Target, a winged helix-turn-helix domain-containing protein from Pseudomonadota: MNTRLHLARARRAWPILVRAAARRSPLTYGELTAKMGLHWRAAGWFLGVIQRHCAASGEPRLQAFAVNKQTRRPGKGYAGKRGARAHEKELDRVRAHRWSKKAPF

Starting minibinder, 93 residues: DEFMEIQKEITEEIKKIARKLGGELVAQPAVWINLDTGEAYFAFVYRKNGKQFVSIVDKNGKVLKSKQIKPSKDKYKLESKAYDFLEEFLKSQ

Folding the sequences together gives this model.
Amino acid sequence: MNTRLHLARARRAWPILVRAAARRSPLTYGELTAKMGLHWRAAGWFLGVIQRHCAASGEPRLQAFAVNKQTRRPGKGYAGKRGARAHEKELDRVRAHRWSKKAPF
Amino acid sequence: DEFMEIQKEITEEIKKIARKLGGELVAQPAVWINLDTGEAYFAFVYRKNGKQFVSIVDKNGKVLKSKQIKPSKDKYKLESKAYDFLEEFLKSQ
């Protein structure tokens, strides 16, 4: 049951982030979670699922399109480099990648 | 929708636990799960006799830790306090 929850949340977040990438417009954690009816503190739990998938599959870090409101960069749980230049490079990789709108997990 | 169904199931179970503690759930529960091990904890705020408490339970519903908190009507703030308590608990493990 509990593993199912984080997977279900990650599956719901996946198309939202794919659309954010297509629009070239990252979402804050608050904006992402608000679209899902969740408190912003919930983001790290389900974004970890997406992060794990992308690392295992060799795909760009889709979760790079979820950012902190003040810094406009990913938070502490992000596996990639958090410097602005590194983040911009990752956003470019995500935008260039062909994504399924439906989560692959 | 699987997401909505699972969320409702967890919330109903937490409501039952809050009632067994003599109170009523007042905000959406905070959930943590280790995806590798299946270990899970739930933090939730309930009201009892005009006071508010935050508790942590495991996946079996066993109450592991509780504390009294300053009352609030702001459900978003109460959910934040549940996350705070959950994070404190996890760091102490």
């Amino acid at each position: 049951m509990n593993t199912r929850l984080h997977l279900a949340r990650a599956r719901r977040a996946w198309p939202i982030l794919v659309r954010a990438a297509a629009r070239r417009s990252p979402l804050t954690y608050g904006e992402l979670t608000a679209k899902m009816g969740l408190h912003w503190r919930a983001a790290g739990w389900f974004l970890g699922v997406i992060q794990r998938h992308c690392a295992a599959s060799g795909e760009p870090r889709l979760q790079a399109f979820a950012v902190n409101k003040q810094t406009r960069r990913p938070g502490k749980g992000y596996a990639g480099k958090r410097g602005a230049r590194a983040h911009e490079k990752e956003l470019d990789r995500v935008r260039a990648h062909r994504w399924s709108k439906k989560a692959p997990f | 929708d699987e997401f909505m169904e699972i969320q409702k199931e967890i919330t109903e179970e937490i409501k039952k636990i809050a009632r067994k503690l003599g109170g009523e759930l007042v905000a959406q529960p905070a959930v943590w799960i280790n995806l590798d091990t299946g270990e899970a904890y739930f933090a939730f705020v309930y009201r009892k006799n005009g006071k508010q408490f935050v508790s942590i339970v495991d996946k079996n519903g066993k109450v592991l830790k509780s504390k009294q908190i300053k009352p609030s009507k702001d459900k978003y703030k109460l959910e934040s306090k549940a996350y705070d308590f959950l994070e404190e608990f996890l760091k102490s493990q």

The site includes the target's N-terminal loop (Met1 to Arg4), the arginine-rich helix that follows (Leu5 to Arg12), and a stretch from Met36 to Arg52 that mixes aromatic, aliphatic and basic side chains. All structures and binding effects here come from computation, not experiment.

Each design is compared with the reference, the best design so far, and its edits carry forward only if it becomes the new reference. The first reference is the starting binder, which has no reliably predicted position on the target. Residues belong to the binder unless marked as the target's.

## Design 1

Problem: What does Y83Q, in helix 2, do?

Solution: The predicted effect is negative. An aromatic ring gives way to a flexible amide, but neither version docks reliably, so contacts cannot explain the result.

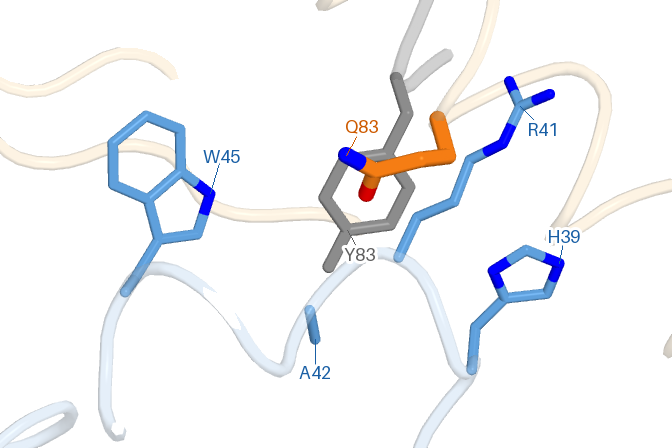
Y83Q with target His39, Arg41, Ala42 and Trp45, showing the old side chain in gray, the new in orange and target residues in blue. Here and below, any dashes link polar atoms that lie close in one sampled model; only those that persist from model to model count as bonds in the text.

## Design 2

Problem: How does I33S+F42Y, in strands 1 and 2, fare?

Solution: It is predicted to bind more tightly and becomes the reference. A defined binding mode appears: Ser33 touches target Asn2 and hydrogen-bonds to target His6, while Tyr42 rests against and hydrogen-bonds to target Asn2. Both new hydroxyls plausibly suit this polar patch, though neither edit is tested alone.

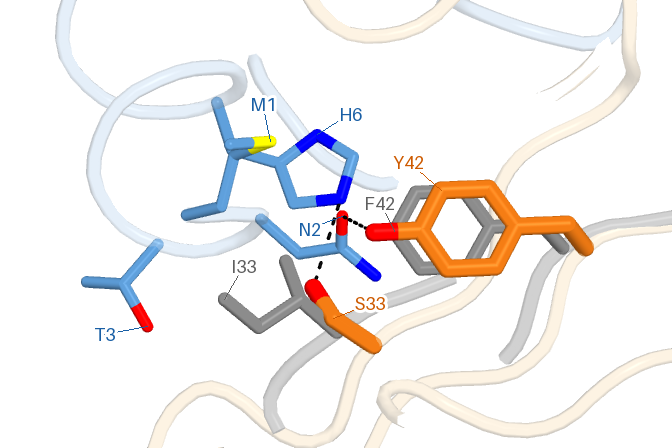
I33S+F42Y with target Met1, Asn2, Thr3 and His6.

## Design 3

Problem: What follows from W32L, in strand 1?

Solution: Predicted binding is about the same, so the reference stays. Leucine meets target Trp45 as tryptophan does, suggesting that a smaller hydrophobic group can serve. Ser80 loses its backbone hydrogen bond to target Arg41.

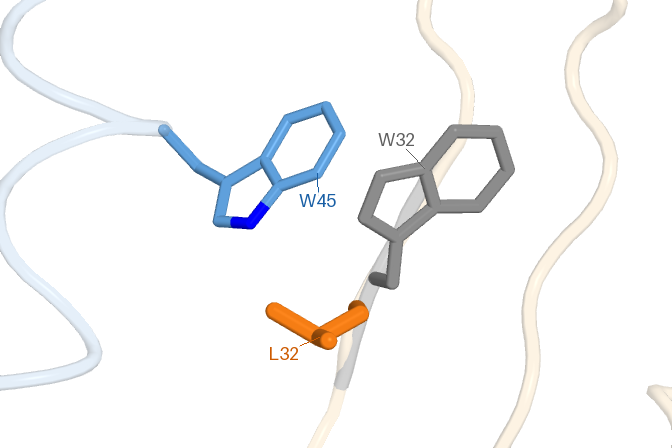
W32L with target Trp45.

## Design 4

Problem: What is the effect of V31D+E79N, in strand 1 and helix 2?

Solution: The calculation disfavors it. Asp31 trades valine's packing against target Asn2 and Leu5 for a salt bridge to target Arg9, while Asn79 still touches target His39. Leu35 leaves target His6 and Arg52. Lost packing may outweigh the new charge pair, but either edit could be responsible.

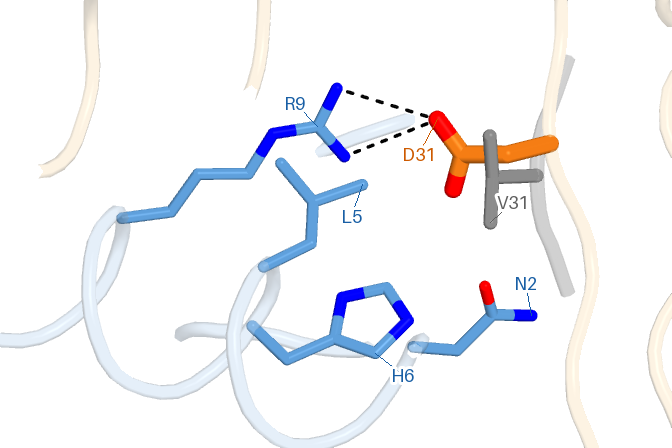
V31D with target Asn2, Leu5, His6 and Arg9.

## Design 5

Problem: How does E9W+Y76N, in helices 1 and 2, compare?

Solution: It is predicted to bind more weakly. Trp9 touches target Met1 in place of glutamate's salt bridge to target Arg4, which Glu2 picks up. Tyr76 lies against target His39 and Trp40 and hydrogen-bonds to the latter's backbone; Asn76 bonds only to target His39. The new contacts apparently fail to repay the old, though the edits' shares are unknown.

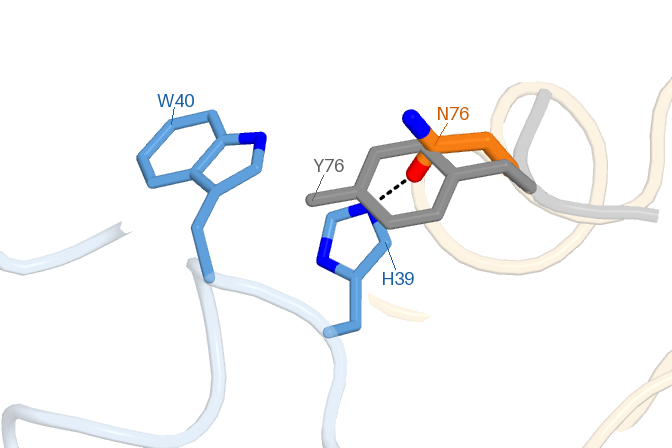
Y76N with target His39 and Trp40.

## Design 6

Problem: What about F3E+Y76N, also in helices 1 and 2?

Solution: The predicted effect is roughly neutral, and the reference stands. Compared with phenylalanine, Glu3 trades target Leu38 for target Leu5 and adds salt bridges to target Arg9 and Arg12. Asn76 only grazes target His39. A useful negative charge may be offsetting the loss of the tyrosine.

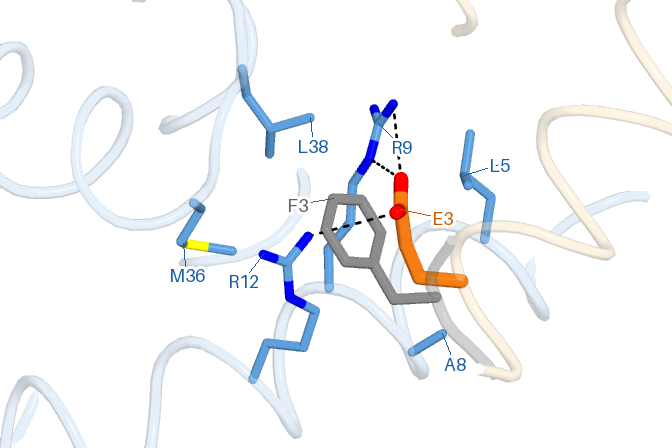
F3E with target Leu5, Arg9, Arg12 and Leu38.

## Design 7

Problem: What does E2W+S80W, in helices 1 and 2, do?

Solution: The calculation strongly disfavors it. In the reference, Glu2 forms a salt bridge with target Arg11, and Ser80 hydrogen-bonds to target His39 and Arg41. With both tryptophans, the binder has no dependable placement, perhaps because one or both rings are too bulky.

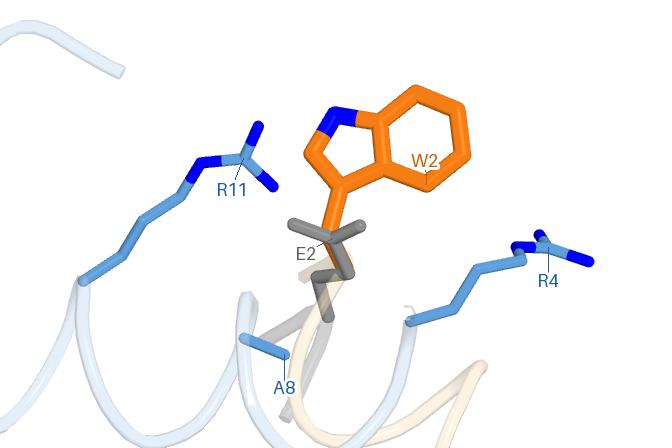
E2W with target Arg4, Ala8 and Arg11.

## Design 8

Problem: How does S80L, in helix 2, fare?

Solution: Weaker binding is predicted. Leucine touches target His39 and Arg41 without serine's hydrogen bonds, and Tyr76 loses its hold on target Trp40. The larger side chain may shift the helix, at a cost that new packing by Tyr83 and Leu86 does not cover.

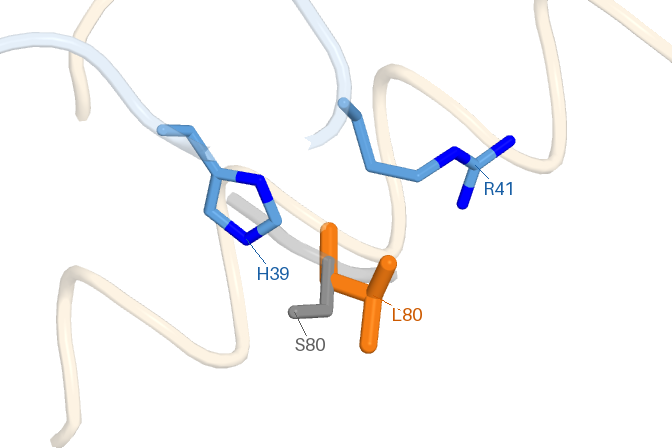
S80L with target His39 and Arg41.

## Design 9

Problem: What happens with W32I, in strand 1?

Solution: The calculation favors it, making it the reference. Isoleucine keeps the contact with target Trp45, while Leu35 leaves target His6 and Ser80 loses its backbone bond to target Arg41. These contacts do not explain the gain.

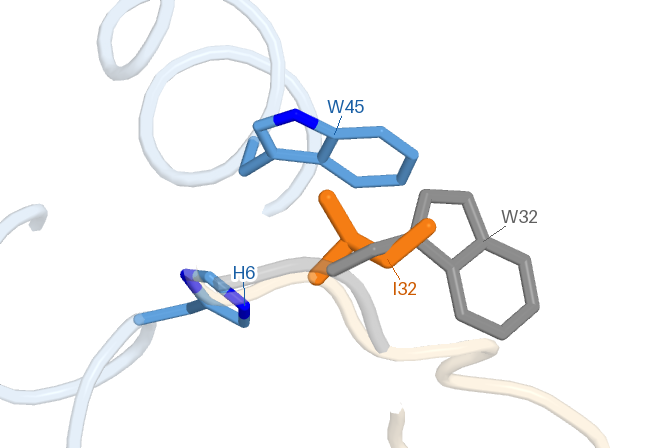
W32I with target His6 and Trp45.

## Design 10

Problem: What comes of E2D+Y83F, in helices 1 and 2?

Solution: Predicted binding hardly changes, and the reference stays. The shorter Asp2 loses the salt bridge to target Arg11 and just brushes target Ala8. Phe83 retains tyrosine's contacts with target His39 and Arg41, suggesting that the ring matters more than the hydroxyl.

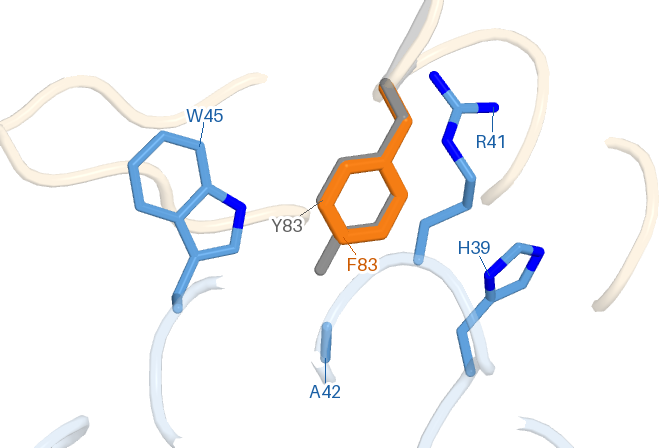
Y83F with target His39, Arg41, Ala42 and Trp45.

## Design 11

Problem: How does I6W+D36W, in helix 1 and a loop, compare?

Solution: It is predicted to bind far more weakly. In the reference, Ile6 sits against target Arg4 and Leu5, and Asp36 pairs with target Arg52. The edited binder no longer docks reliably; crowding, the lost charge or both could be the cause.

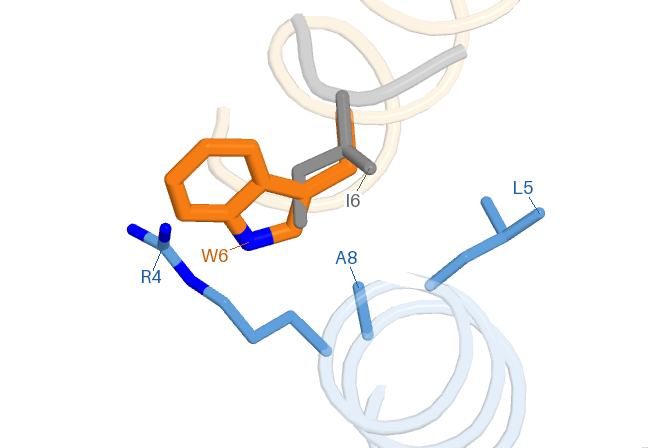
I6W with target Arg4, Leu5 and Ala8.

## Design 12

Problem: What does E79D, in helix 2, do?

Solution: The predicted effect is strongly negative. Glu79 leans on target His39, whereas the Asp79 design finds no clear binding mode. The charge is unchanged, so aspartate's shorter reach or lower helix propensity may be responsible.

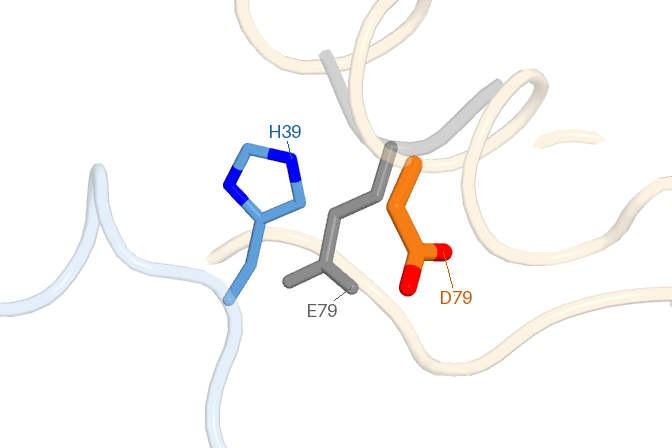
E79D with target His39.

## Design 13

Problem: What is the effect of F3D, in helix 1?

Solution: Tighter binding is predicted, and this becomes the reference. Aspartate gives up phenylalanine's contacts with target Met36 and Leu38, stays against target Ala8 and Arg9, and forms a salt bridge with target Arg12. An acid seems to suit this basic helix better than a ring.

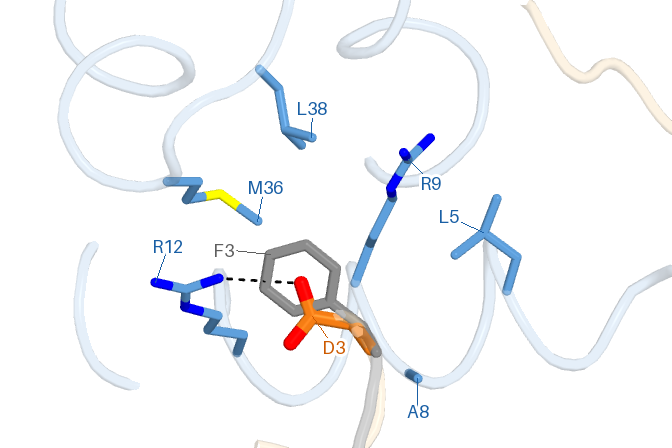
F3D with target Ala8, Arg9, Arg12, Met36 and Leu38.

## Design 14

Problem: How does I32W+I69V, in strand 1 and a loop, fare?

Solution: The calculation strongly favors it, and it becomes the reference. The restored Trp32 meets target Trp45 as isoleucine does, and neither residue at position 69 steadily touches the target. Elsewhere, Glu13 and Ile14 reach target Met1, and Ile6 reaches target Asn2. Meanwhile, Glu9 loses its salt bridge to target Arg4, Ser33 its bond to target His6, and Leu35 its contact with target Arg52.

The binder may settle differently, but contacts at the edited positions do not explain the gain. Neither edit can take sole credit, especially as the calculation favors isoleucine at position 32 in design 9.

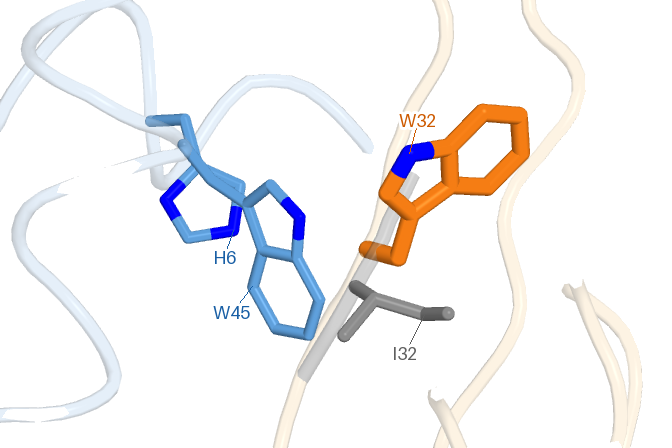
I32W with target His6 and Trp45.

## Design 15

Problem: What follows from A40M, in strand 2?

Solution: Much weaker binding is predicted. Ala40 fits against target Thr3, while methionine meets target Asn2 instead. Ser33 loses its bond to the backbone of target Thr3, Ile10 leaves target Asn2, and Asp3 loses packing against target Arg12. The longer side chain probably crowds the target's N-terminal loop.

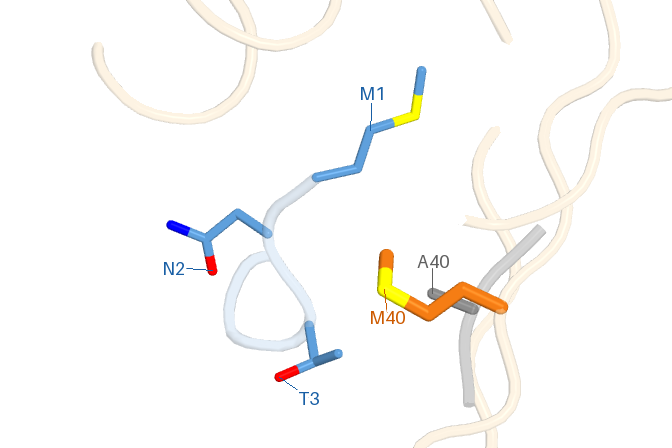
A40M with target Met1, Asn2 and Thr3.

## Design 16

Problem: What does I10Y, in helix 1, do?

Solution: The calculation disfavors it. Tyrosine keeps isoleucine's contact with target Leu5 but loses target Asn2. Although Ser33 and Tyr76 gain backbone hydrogen bonds, the ring may fit less well than a compact aliphatic group.

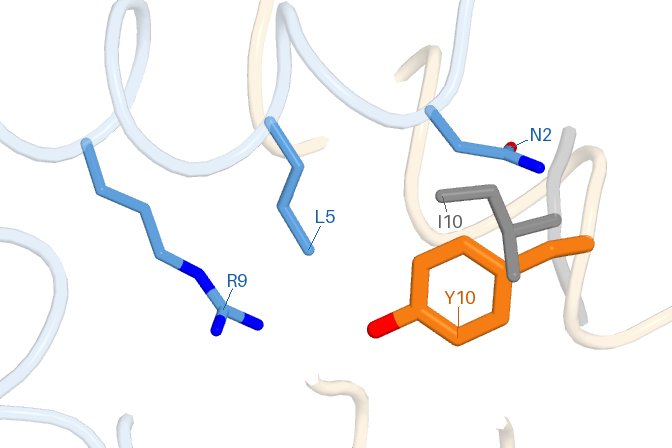
I10Y with target Asn2, Leu5 and Arg9.

## The overall best

Design 14 carries F3D+I33S+F42Y+I69V relative to the start. It is predicted to bind far more tightly than the starting binder, with a confidently modelled interface.

Its sequence: DEDMEIQKEITEEIKKIARKLGGELVAQPAVWSNLDTGEAYYAFVYRKNGKQFVSIVDKNGKVLKSKQVKPSKDKYKLESKAYDFLEEFLKSQ

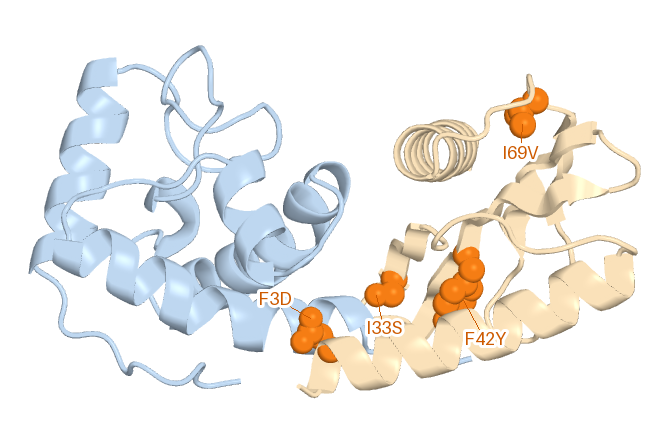
The final complex, with the target pale blue, the binder pale orange and side chains that differ from the start as orange spheres.

## What this target wants

The predictions favor acids facing the target's arginines: Asp1 and Asp3 at target Arg12, Glu2 at target Arg11, Asp36 at target Arg52, and Asp84 and Glu87 at target Arg41. Of these, only Asp3 is tested alone.

Around the target's N-terminus, they favor hydrogen bonding from Ser33 and Tyr42, a small Ala40, and compact hydrophobic Ile6, Ile10 and Val31 against target Leu5.

Near target His39, the favored arrangement has aromatic rings at 76 and 83, glutamate at 79 and a small, polar Ser80. Target Trp45 takes hydrophobic partners at 32 and 86, with the best choice at 32 apparently depending on the rest of the sequence.

The predictions argue against extra bulk at 10, 40 and 80, shortening Glu79 to aspartate, and replacing Tyr83 with glutamine. They also disfavor paired tryptophans at 2 and 80 or at 6 and 36.